Student: The target is an anti-sigma factor antagonist from Bacillota, and the site is a patch of helices and neighbouring loops. The binder is an antibody Fv, numbered sequentially along each chain.

Target: MNVTIESSGNLVIAYLYGEIDHHTAVDIRDKIDNALSFIKPHHLILDFKNVTFMDSSGIGLVMGRYRLLMNFHASLEIRNVTKQTKKLMELAGLGSIAIIKEI

Starting design: VH: DVQLVESGGGLVQPGGSRKLSCAASGFTFSSRNMHWVRQAPEMGLEWVAYISSDGSKTYYGDTVKGRFTISRDNPKNTLFLQMTSLRSEDTAMYYCAREVTYPRVRISMGFYWGQGTSVTVSS VL: NIMLTQSPSSLAVSAGERVTMSCKSTQSLRDGDVRINFLAWYQQKPGQSPKLLIYWASLRYSGVPDRFTGSGSGTDFTLTINSVQPEDLAVYYCHQYHSLPTFGGGTKLEIK

Modelled complex:
């Protein structure tokens, strides 16, 4: 299990676990997208606290969720990333589509 | 400290064979993709070969394909380059190179280089 | 194969001067998914192996002085040294790793 979903009112929090790569990203996307389609929240948080490794699939995961959230006019937050991961995400342009918070 | 120490170079005749070694220390060798890169005297850098961290994928530059074989022994923290059918054009300093990444990220930043070992192919 | 062309091939400047050198690629080095440019710059001092200076086109590697600045995107990239120091005597190489790795021909920097 690489993701758990928590919801409260208009907020959904996706807690990510372990490695994020091409293999694991499929299940993570499916679970988040199912929750978003059902709940249609105003705000999604992707929590990276327990992510041990990620490749480019992690960037794609964030970008894909942003595109989906625009259909609901919802906002995106990324939290509990390392300073290095935040720098990577900002370089990849994610700072313009999400609030990115360091541990 | 991260170290890459190449060895096995020297003088070899055209058509000969030579096996280079690169001893790695100061990092988890089995988690890193590795490369060989060469630099001929007064010339630029030429990428030679790639091997994935588990050894399952290899790629070669066009000028060495079919003649050189990259391999690794992860328990011994060692990278190899087996060279055969050597030509004068293979004369170069050969560098072992490790891909650099952020912690917990598998997106390459470029190379960390060893000090090199010199191969001279001459009659 | 992606080819990299560096210019100028050599230059000489006085210490304290600003230096700009170019690296151009035959194909975009910006990855479609992560939107990062897979281009690095290396410094090779006489008798030494190359050292990583700049990665992902614009970020300085650990320990690299802030006088070194990388910029550019897609196919056109620049390395700038704002105030050249005597110890910056080296050949500078660009390197793409968007596909099978290739290197530019180098720019040799001399200090007058």
């Amino acid at each position: 299990m690489n993701v758990t979903i928590e919801s409260s009112g208009n907020l959904v929090i996706a807690y990510l676990y372990g490695e994020i790569d091409h293999h694991t990203a499929v299940d993570i996307r499916d679970k988040i997208d199912n929750a978003l389609s059902f709940i249609k929240p105003h705000h999604l948080i992707l929590d990276f606290k327990n992510v041990t490794f990620m490749d480019s699939s992690g960037i794609g995961l964030v970008m894909g969720r942003y595109r989906l959230l625009m259909n609901f006019h919802a906002s995106l937050e990324i939290r509990n990333v390392t300073k290095q991961t935040k720098k990577l995400m900002e370089l990849a342009g994610l700072g313009s589509i999400a609030i990115i918070k360091e541990i | 400290d991260v170290q890459l120490v190449e060895s096995g170079g020297g003088l070899v005749q055209p058509g000969g064979s030579r096996k280079l070694s690169c001893a790695a220390s100061g990092f988890t060798f089995s988690s890193r993709n590795m490369h060989w890169v060469r630099q001929a005297p007064e010339m630029g850098l030429e990428w030679v070969a790639y091997i994935s961290s588990d050894g399952s994928k290899t790629y070669y530059g066009d000028t060495v394909k079919g003649r050189f074989t990259i391999s690794r022994d992860n328990p011994k923290n060692t990278l190899f380059l087996q060279m055969t059918s050597l030509r004068s054009e293979d004369t170069a300093m050969y560098y072992c190179a490790r891909e650099v990444t952020y912690p917990r990220v598998r997106i390459s930043m470029g190379f960390y280089w060893g000090q090199g070992t010199s191969v001279t192919v001459s009659s | 194969n992606i080819m990299l062309t560096q210019s100028p091939s050599s230059l000489a400047v006085s210490a304290g001067e600003r230096v700009t050198m170019s690296c151009k690629s035959t194909q975009s080095l910006r990855d479609g998914d992560v939107r990062i440019n897979f281009l690095a710059w290396y410094q090779q001092k006489p008798g030494q192996s190359p050292k990583l200076l700049i990665y992902w086109a614009s970020l300085r590697y650990s320990g690299v002085p802030d006088r070194f600045t990388g910029s550019g995107s897609g196919t056109d990239f620049t390395l700038t040294i704002n105030s050249v120091q005597p110890e910056d005597l080296a050949v500078y190489y660009c390197h793409q790793y968007h596909s099978l790795p290739t290197f530019g021909g180098g720019t040799k920097l001399e200090i007058k």

Tutor: All structures and outcomes here are predictions, not experimental results. Binder residues are marked heavy or light; the rest are the target's. Each variant is compared with the working design, the best so far.

Student: Heavy Ile107, in CDR-H3, rests against Asp55, Ser56 and Leu88. Quick check on heavy Ile107Val: gain, loss, or wash?

Tutor: A large predicted loss, with no reliable pose. Valine is one carbon smaller, so it may underfill this spot.

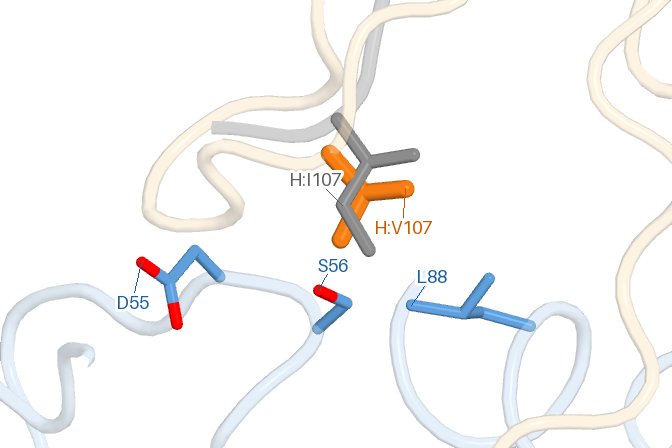
Heavy Ile107Val by Asp55, Ser56 and Leu88, with the old side chain gray, the new one orange and target residues blue. Only one of the repeated predictions is pictured each time, with dashes for its possible hydrogen bonds; the discussion ignores those that don't recur across predictions.

Student: Heavy Tyr102, in the same loop, touches Gln84. Is heavy Tyr102Asn an upgrade?

Tutor: No, a steep predicted downgrade, and the binder's placement becomes uncertain. A short amide probably cannot replace the ring's broad surface.

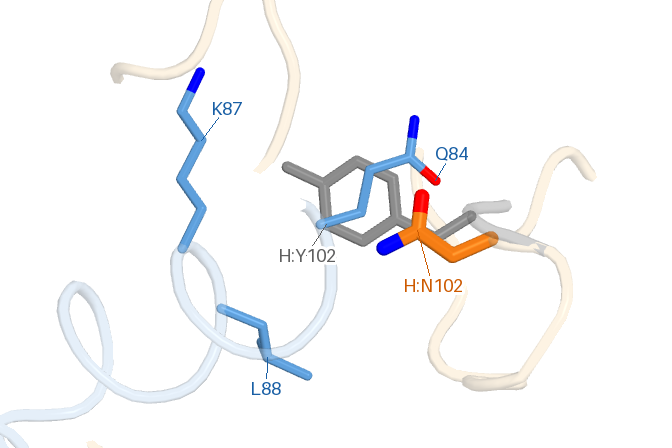
Heavy Tyr102Asn near Gln84, Lys87 and Leu88.

Student: Heavy Arg106 forms a salt bridge with Glu19, contacts Phe53 and Asp55, and hydrogen-bonds to Met54, backbone to backbone. Is heavy Arg106Gly, with heavy Tyr102Arg and heavy Ile107Leu, bad news?

Tutor: Yes, very bad news for predicted binding; no clear pose emerges. Glycine gives up the charge and may loosen the loop, but any of these swaps could be responsible.

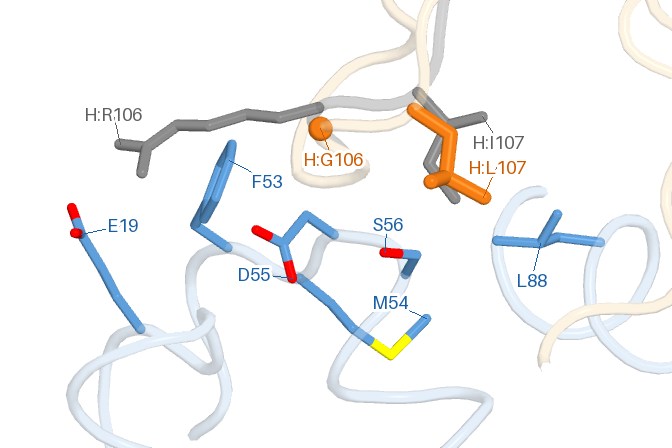
Heavy Arg106Gly and heavy Ile107Leu near Glu19, Phe53, Asp55 and Leu88.

Student: Heavy Arg104 contacts Thr52 and Phe53 and also pairs backbones with Met54. Light Arg35, in CDR-L1, lies near the similarly charged Arg67. Heavy Tyr102Phe, heavy Arg104Ile and light Arg35Leu together would impair recognition. True?

Tutor: True, modelled recognition is impaired, and the pose is doubtful. Any relief from charge repulsion seems outweighed, though the contacts cannot say by what.

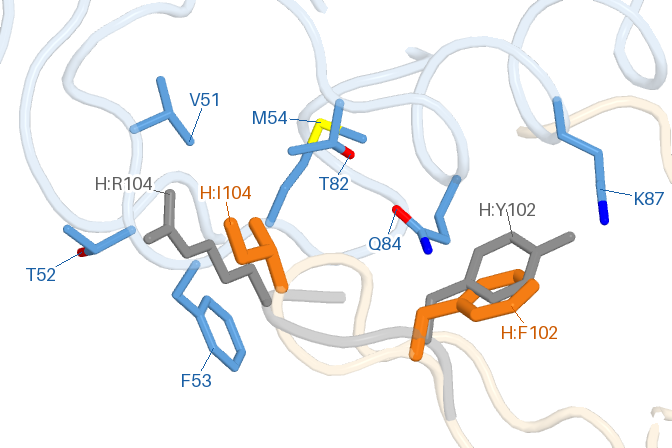
Heavy Arg104Ile and heavy Tyr102Phe near Thr52, Phe53 and Gln84.

Student: Heavy Val105 grazes Phe53, Met54, Thr85 and Leu88, while light Ile36 sits against Leu88, Leu91 and Ala92. Heavy Val105Thr, heavy Ile107Pro and light Ile36Tyr: gain, loss, or wash?

Tutor: A large computed loss, without a trustworthy pose. Proline might distort CDR-H3, or tyrosine might crowd the hydrophobic patch.

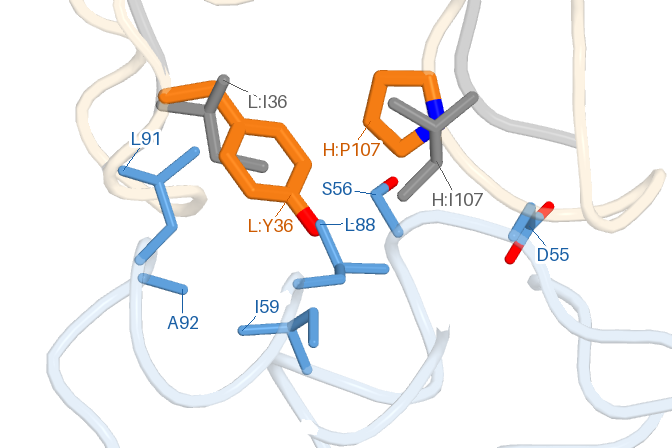
Light Ile36Tyr and heavy Ile107Pro, overlaid on the earlier pose, near Asp55, Ser56, Leu88 and Leu91.

Student: Light Val34, in CDR-L1, touches Ser56 and Ile59. Is light Val34Gln an upgrade?

Tutor: No, a major predicted downgrade that leaves the pose unresolved. Glutamine may be too long for this space.

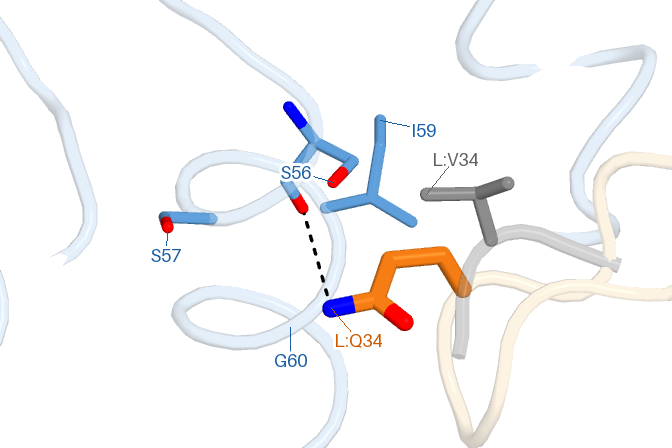
Light Val34Gln near Ser56, Ser57, Ile59 and Gly60.

Student: Light Ser58, in CDR-L2, only brushes Leu91. Is light Ser58Asn, with light Val34Ile and light Arg35Glu, bad news?

Tutor: Yes, binding is expected to suffer badly, and no dependable pose appears. Extra bulk at light 34 could contribute, but the charge reversal and the asparagine are suspects too.

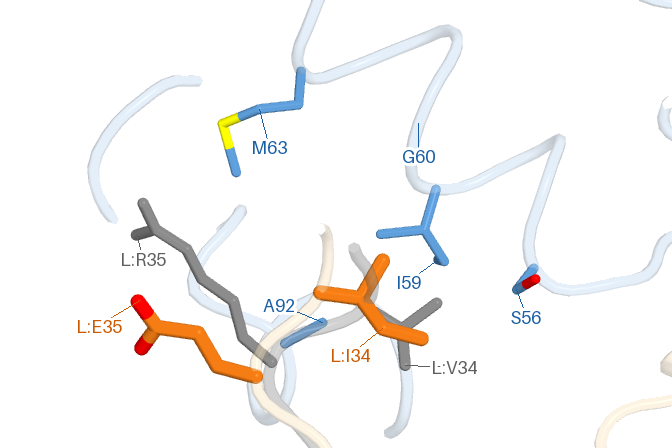
Light Val34Ile and light Arg35Glu near Ser56, Ile59 and Met63.

Student: At that same serine beside Leu91, light Ser58Pro would impair recognition. True?

Tutor: Not true; predicted recognition improves, and the swap enters the working design. Proline settles against Leu91. Its nonpolar ring probably suits leucine better than a hydroxyl does, and may steady the loop.

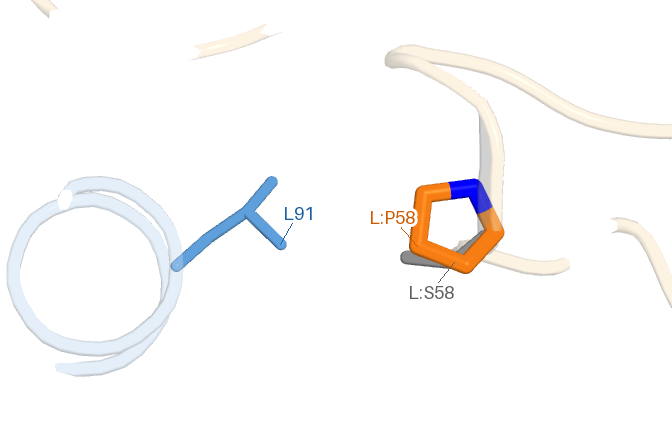
Light Ser58Pro beside Leu91.

Student: Light Ile36 touches Leu88, Leu91 and Ala92. Quick check on light Ile36Val: gain, loss, or wash?

Tutor: A predicted wash, so isoleucine stays. Valine keeps Leu91 and Ala92 but misses Leu88. Heavy Ile107 also loses Leu88 and light Val34 loses Ile59, while light Arg35 gains Ala92. The remaining packing apparently suffices.

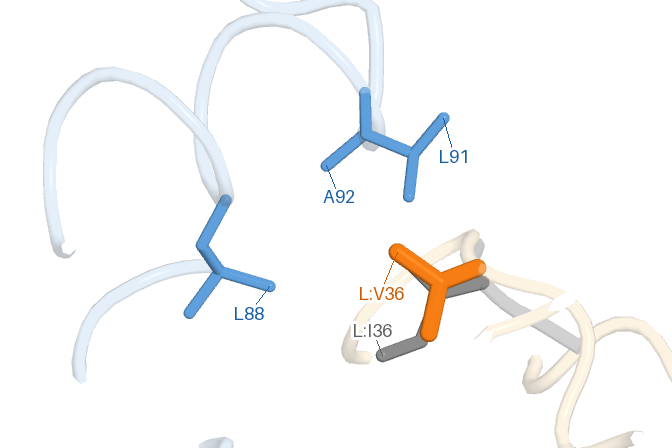
Light Ile36Val near Leu88, Leu91 and Ala92.

Student: Heavy Tyr102 and heavy Pro103 both meet Gln84, and light Arg35 now lies against Met63. Are heavy Tyr102Met, heavy Pro103Leu and light Arg35Lys together an upgrade?

Tutor: No, a severe modelled downgrade. Methionine still reaches Gln84, but leucine finds no lasting contact, and lysine merely skims Leu91 and Ala92. Losing the aromatic ring, proline's rigidity or the Met63 contact could each matter.

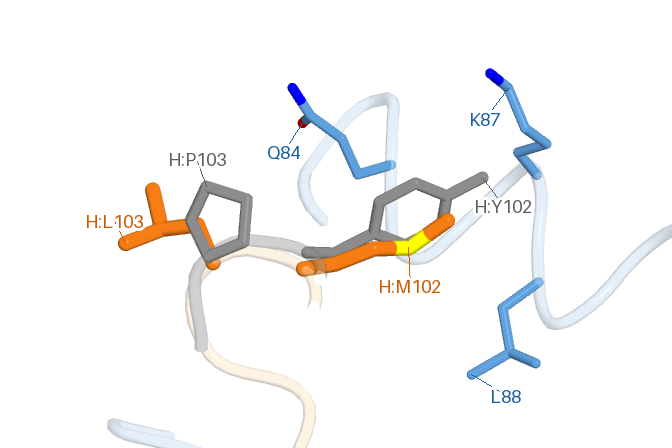
Heavy Tyr102Met and heavy Pro103Leu near Gln84, Lys87 and Leu88.

Student: Light Trp56, in CDR-L2, covers Leu88 and Leu91. Is light Trp56Phe bad news?

Tutor: Neither good nor bad for predicted binding, so tryptophan stays. Phenylalanine covers both leucines, suggesting a smaller ring is enough. CDR-H3 trades contacts: heavy Tyr102 hydrogen-bonds to the Gln84 backbone, heavy Arg104 exchanges Thr52 for Thr82, and heavy Val105 gains Met54, while heavy Arg106 loses Phe53 and heavy Ile107 loses Asp55.

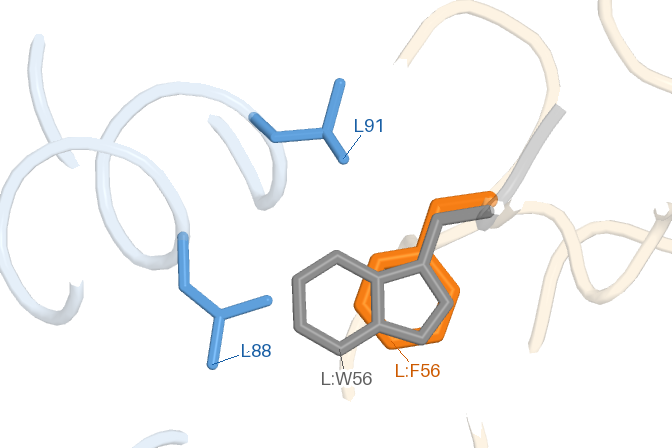
Light Trp56Phe beside Leu88 and Leu91.

Student: Heavy Arg104 meets Thr52 and the Met54 backbone, light Val34 meets Ser56 and Ile59, and light Ile36 meets both leucines and Ala92. Heavy Arg104Lys, light Val34Ser and light Ile36Val would impair recognition. True?

Tutor: Not true; computed recognition improves, and all three carry forward. Lysine keeps arginine's contacts and adds Phe53. Serine touches only Ser56, valine only Leu91, and light Arg35 gains Ala92. Since the valine swap alone changes little, the benefit probably comes from the other swaps or the combination.

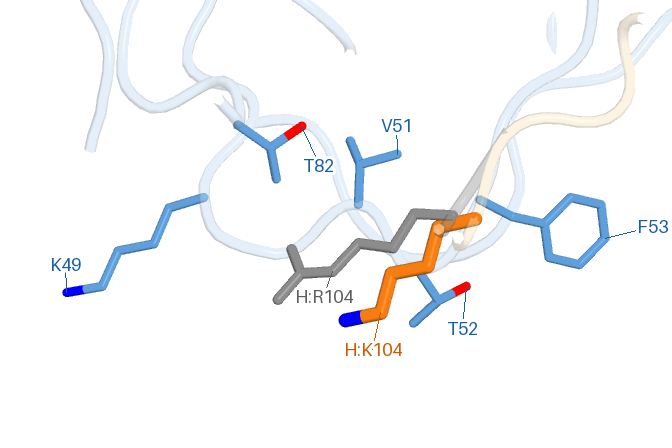
Heavy Arg104Lys near Thr52, Phe53 and Thr82.

Student: Heavy Arg106 contacts Phe53, Asp55 and the Met54 backbone; heavy Ile107 contacts Asp55, Ser56 and Leu88; light Pro58 contacts Leu91. Heavy Arg106Lys, heavy Ile107Asn and light Pro58Asp: gain, loss, or wash?

Tutor: A large predicted loss, with no convincing placement. Putting polar groups against both leucines is plausibly costly, and lysine may not substitute for arginine's flat tip.

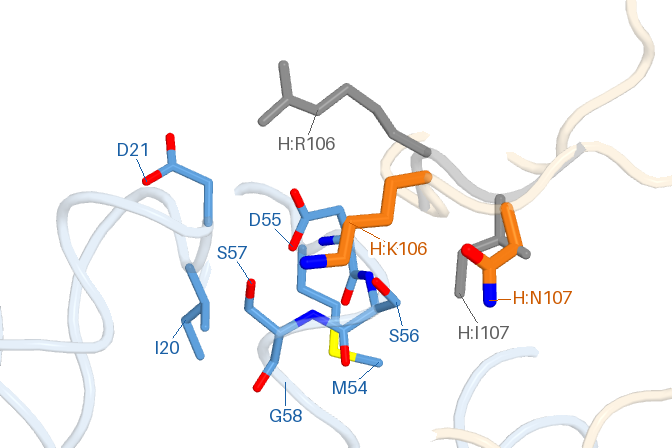
Heavy Arg106Lys and heavy Ile107Asn, overlaid on the earlier pose, near Met54, Asp55 and Ser56.

Student: Heavy Tyr102 touches Gln84, light Trp56 both leucines, and light Pro58 Leu91. Is combining heavy Tyr102Asn, light Trp56Tyr and light Pro58Trp an upgrade?

Tutor: No, a sharp predicted downgrade, with an uncertain pose. The asparagine is damaging alone in the starting design and may explain this, so the light swaps are hard to judge.

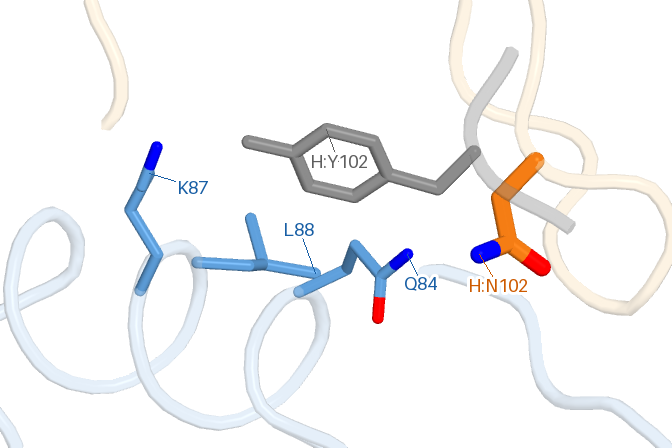
Heavy Tyr102Asn, overlaid on the earlier pose, near Gln84, Lys87 and Leu88.

Student: Heavy Ile107 still rests against Asp55, Ser56 and Leu88. Is heavy Ile107Met bad news?

Tutor: No, it's good news for predicted binding, and it joins the working design. Methionine keeps those partners. Heavy Tyr102 gains Leu88, light Asp31 hydrogen-bonds to Ser56 and light Asp33 to His22, while light Arg35 loses Ala92. A longer, flexible side chain may let both chains seat better.

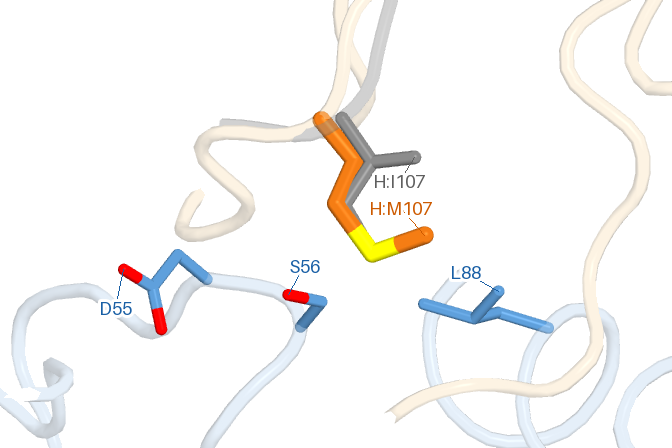
Heavy Ile107Met near Asp55, Ser56 and Leu88.

Student: Heavy Tyr102 now spans Gln84 and Leu88. Heavy Tyr102Gln would impair recognition. True?

Tutor: True, modelled recognition is greatly impaired. Glutamine keeps only Gln84, heavy Pro103 loses that residue, and the hydrogen bonds from light Asp31 and light Asp33 disappear. The ring seems to brace the wider interface.

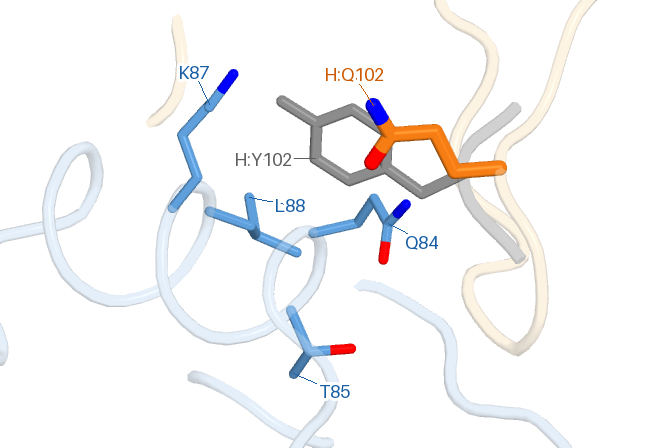
Heavy Tyr102Gln near Gln84, Thr85, Lys87 and Leu88.

Student: Light Asp31 bonds to Ser56, light Arg35 touches Met63, and light Pro58 touches Leu91. Light Asp31Pro, light Arg35Ile and light Pro58Asn: gain, loss, or wash?

Tutor: A large computed loss, with no settled pose. Proline cannot supply aspartate's hydrogen bond, and asparagine probably suits Leu91 poorly, but the effects are inseparable here.

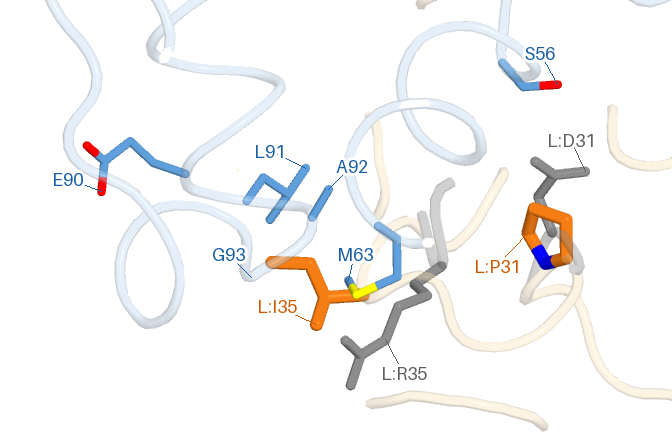
Light Arg35Ile and light Asp31Pro, overlaid on the earlier pose, near Ser56, Met63 and Ala92.

Student: Light Val36 leans on Leu91. Is light Val36Tyr an upgrade?

Tutor: No, a steep predicted downgrade, and the binder cannot be placed reliably. Tyrosine is probably too bulky where isoleucine and valine both fit.

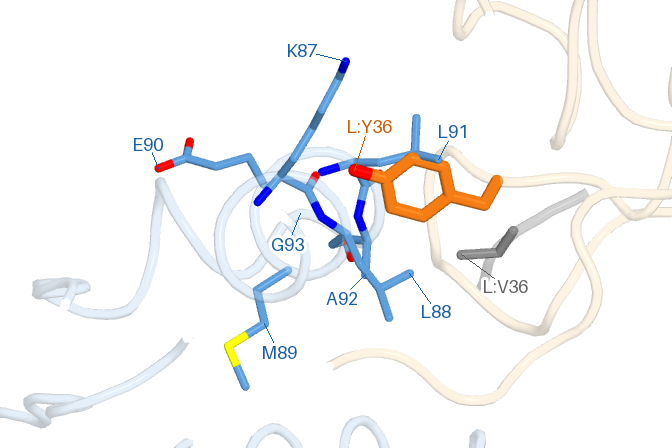
Light Val36Tyr, overlaid on the earlier pose, near Leu88, Leu91 and Ala92.

Student: Which design is best overall?

Tutor: The one carrying heavy Arg104Lys, heavy Ile107Met, light Val34Ser, light Ile36Val and light Ser58Pro. It is predicted to be far better than the start, with a confidently modelled interface.

Final design: VH: DVQLVESGGGLVQPGGSRKLSCAASGFTFSSRNMHWVRQAPEMGLEWVAYISSDGSKTYYGDTVKGRFTISRDNPKNTLFLQMTSLRSEDTAMYYCAREVTYPKVRMSMGFYWGQGTSVTVSS VL: NIMLTQSPSSLAVSAGERVTMSCKSTQSLRDGDSRVNFLAWYQQKPGQSPKLLIYWAPLRYSGVPDRFTGSGSGTDFTLTINSVQPEDLAVYYCHQYHSLPTFGGGTKLEIK

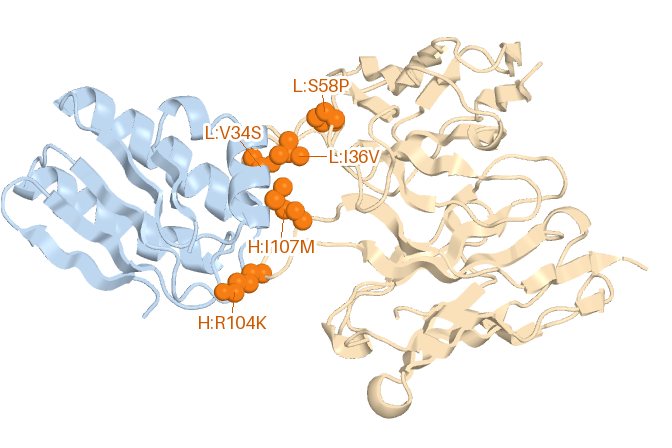
The whole final complex, with the target pale blue, the binder pale orange and side chains that differ from the start as orange spheres.

Student: What does this target want from a binder?

Tutor: The predictions favor nonpolar cover over Leu88 and Leu91: valine or isoleucine at light 36, tryptophan or phenylalanine at light 56, and proline at light 58. In CDR-H3, they favor tyrosine at heavy 102, spanning Gln84 and Leu88, and methionine at heavy 107, against Asp55, Ser56 and Leu88.

Along the target's loop, the favored design pairs the backbones of heavy Lys104 and heavy Arg106 with Met54, and that arginine bridges to Glu19. Light Asp31, light Asp33 and a small residue at light 34 meet Ser56 and His22, although the individual worth of these contacts is less certain.

The predictions argue against losing the ring at heavy 102, shortening heavy 107, or placing a long side chain at light 34 or a bulky ring at light 36. Polar replacements at heavy 107 and light 58 also look risky, though they appear only alongside other swaps.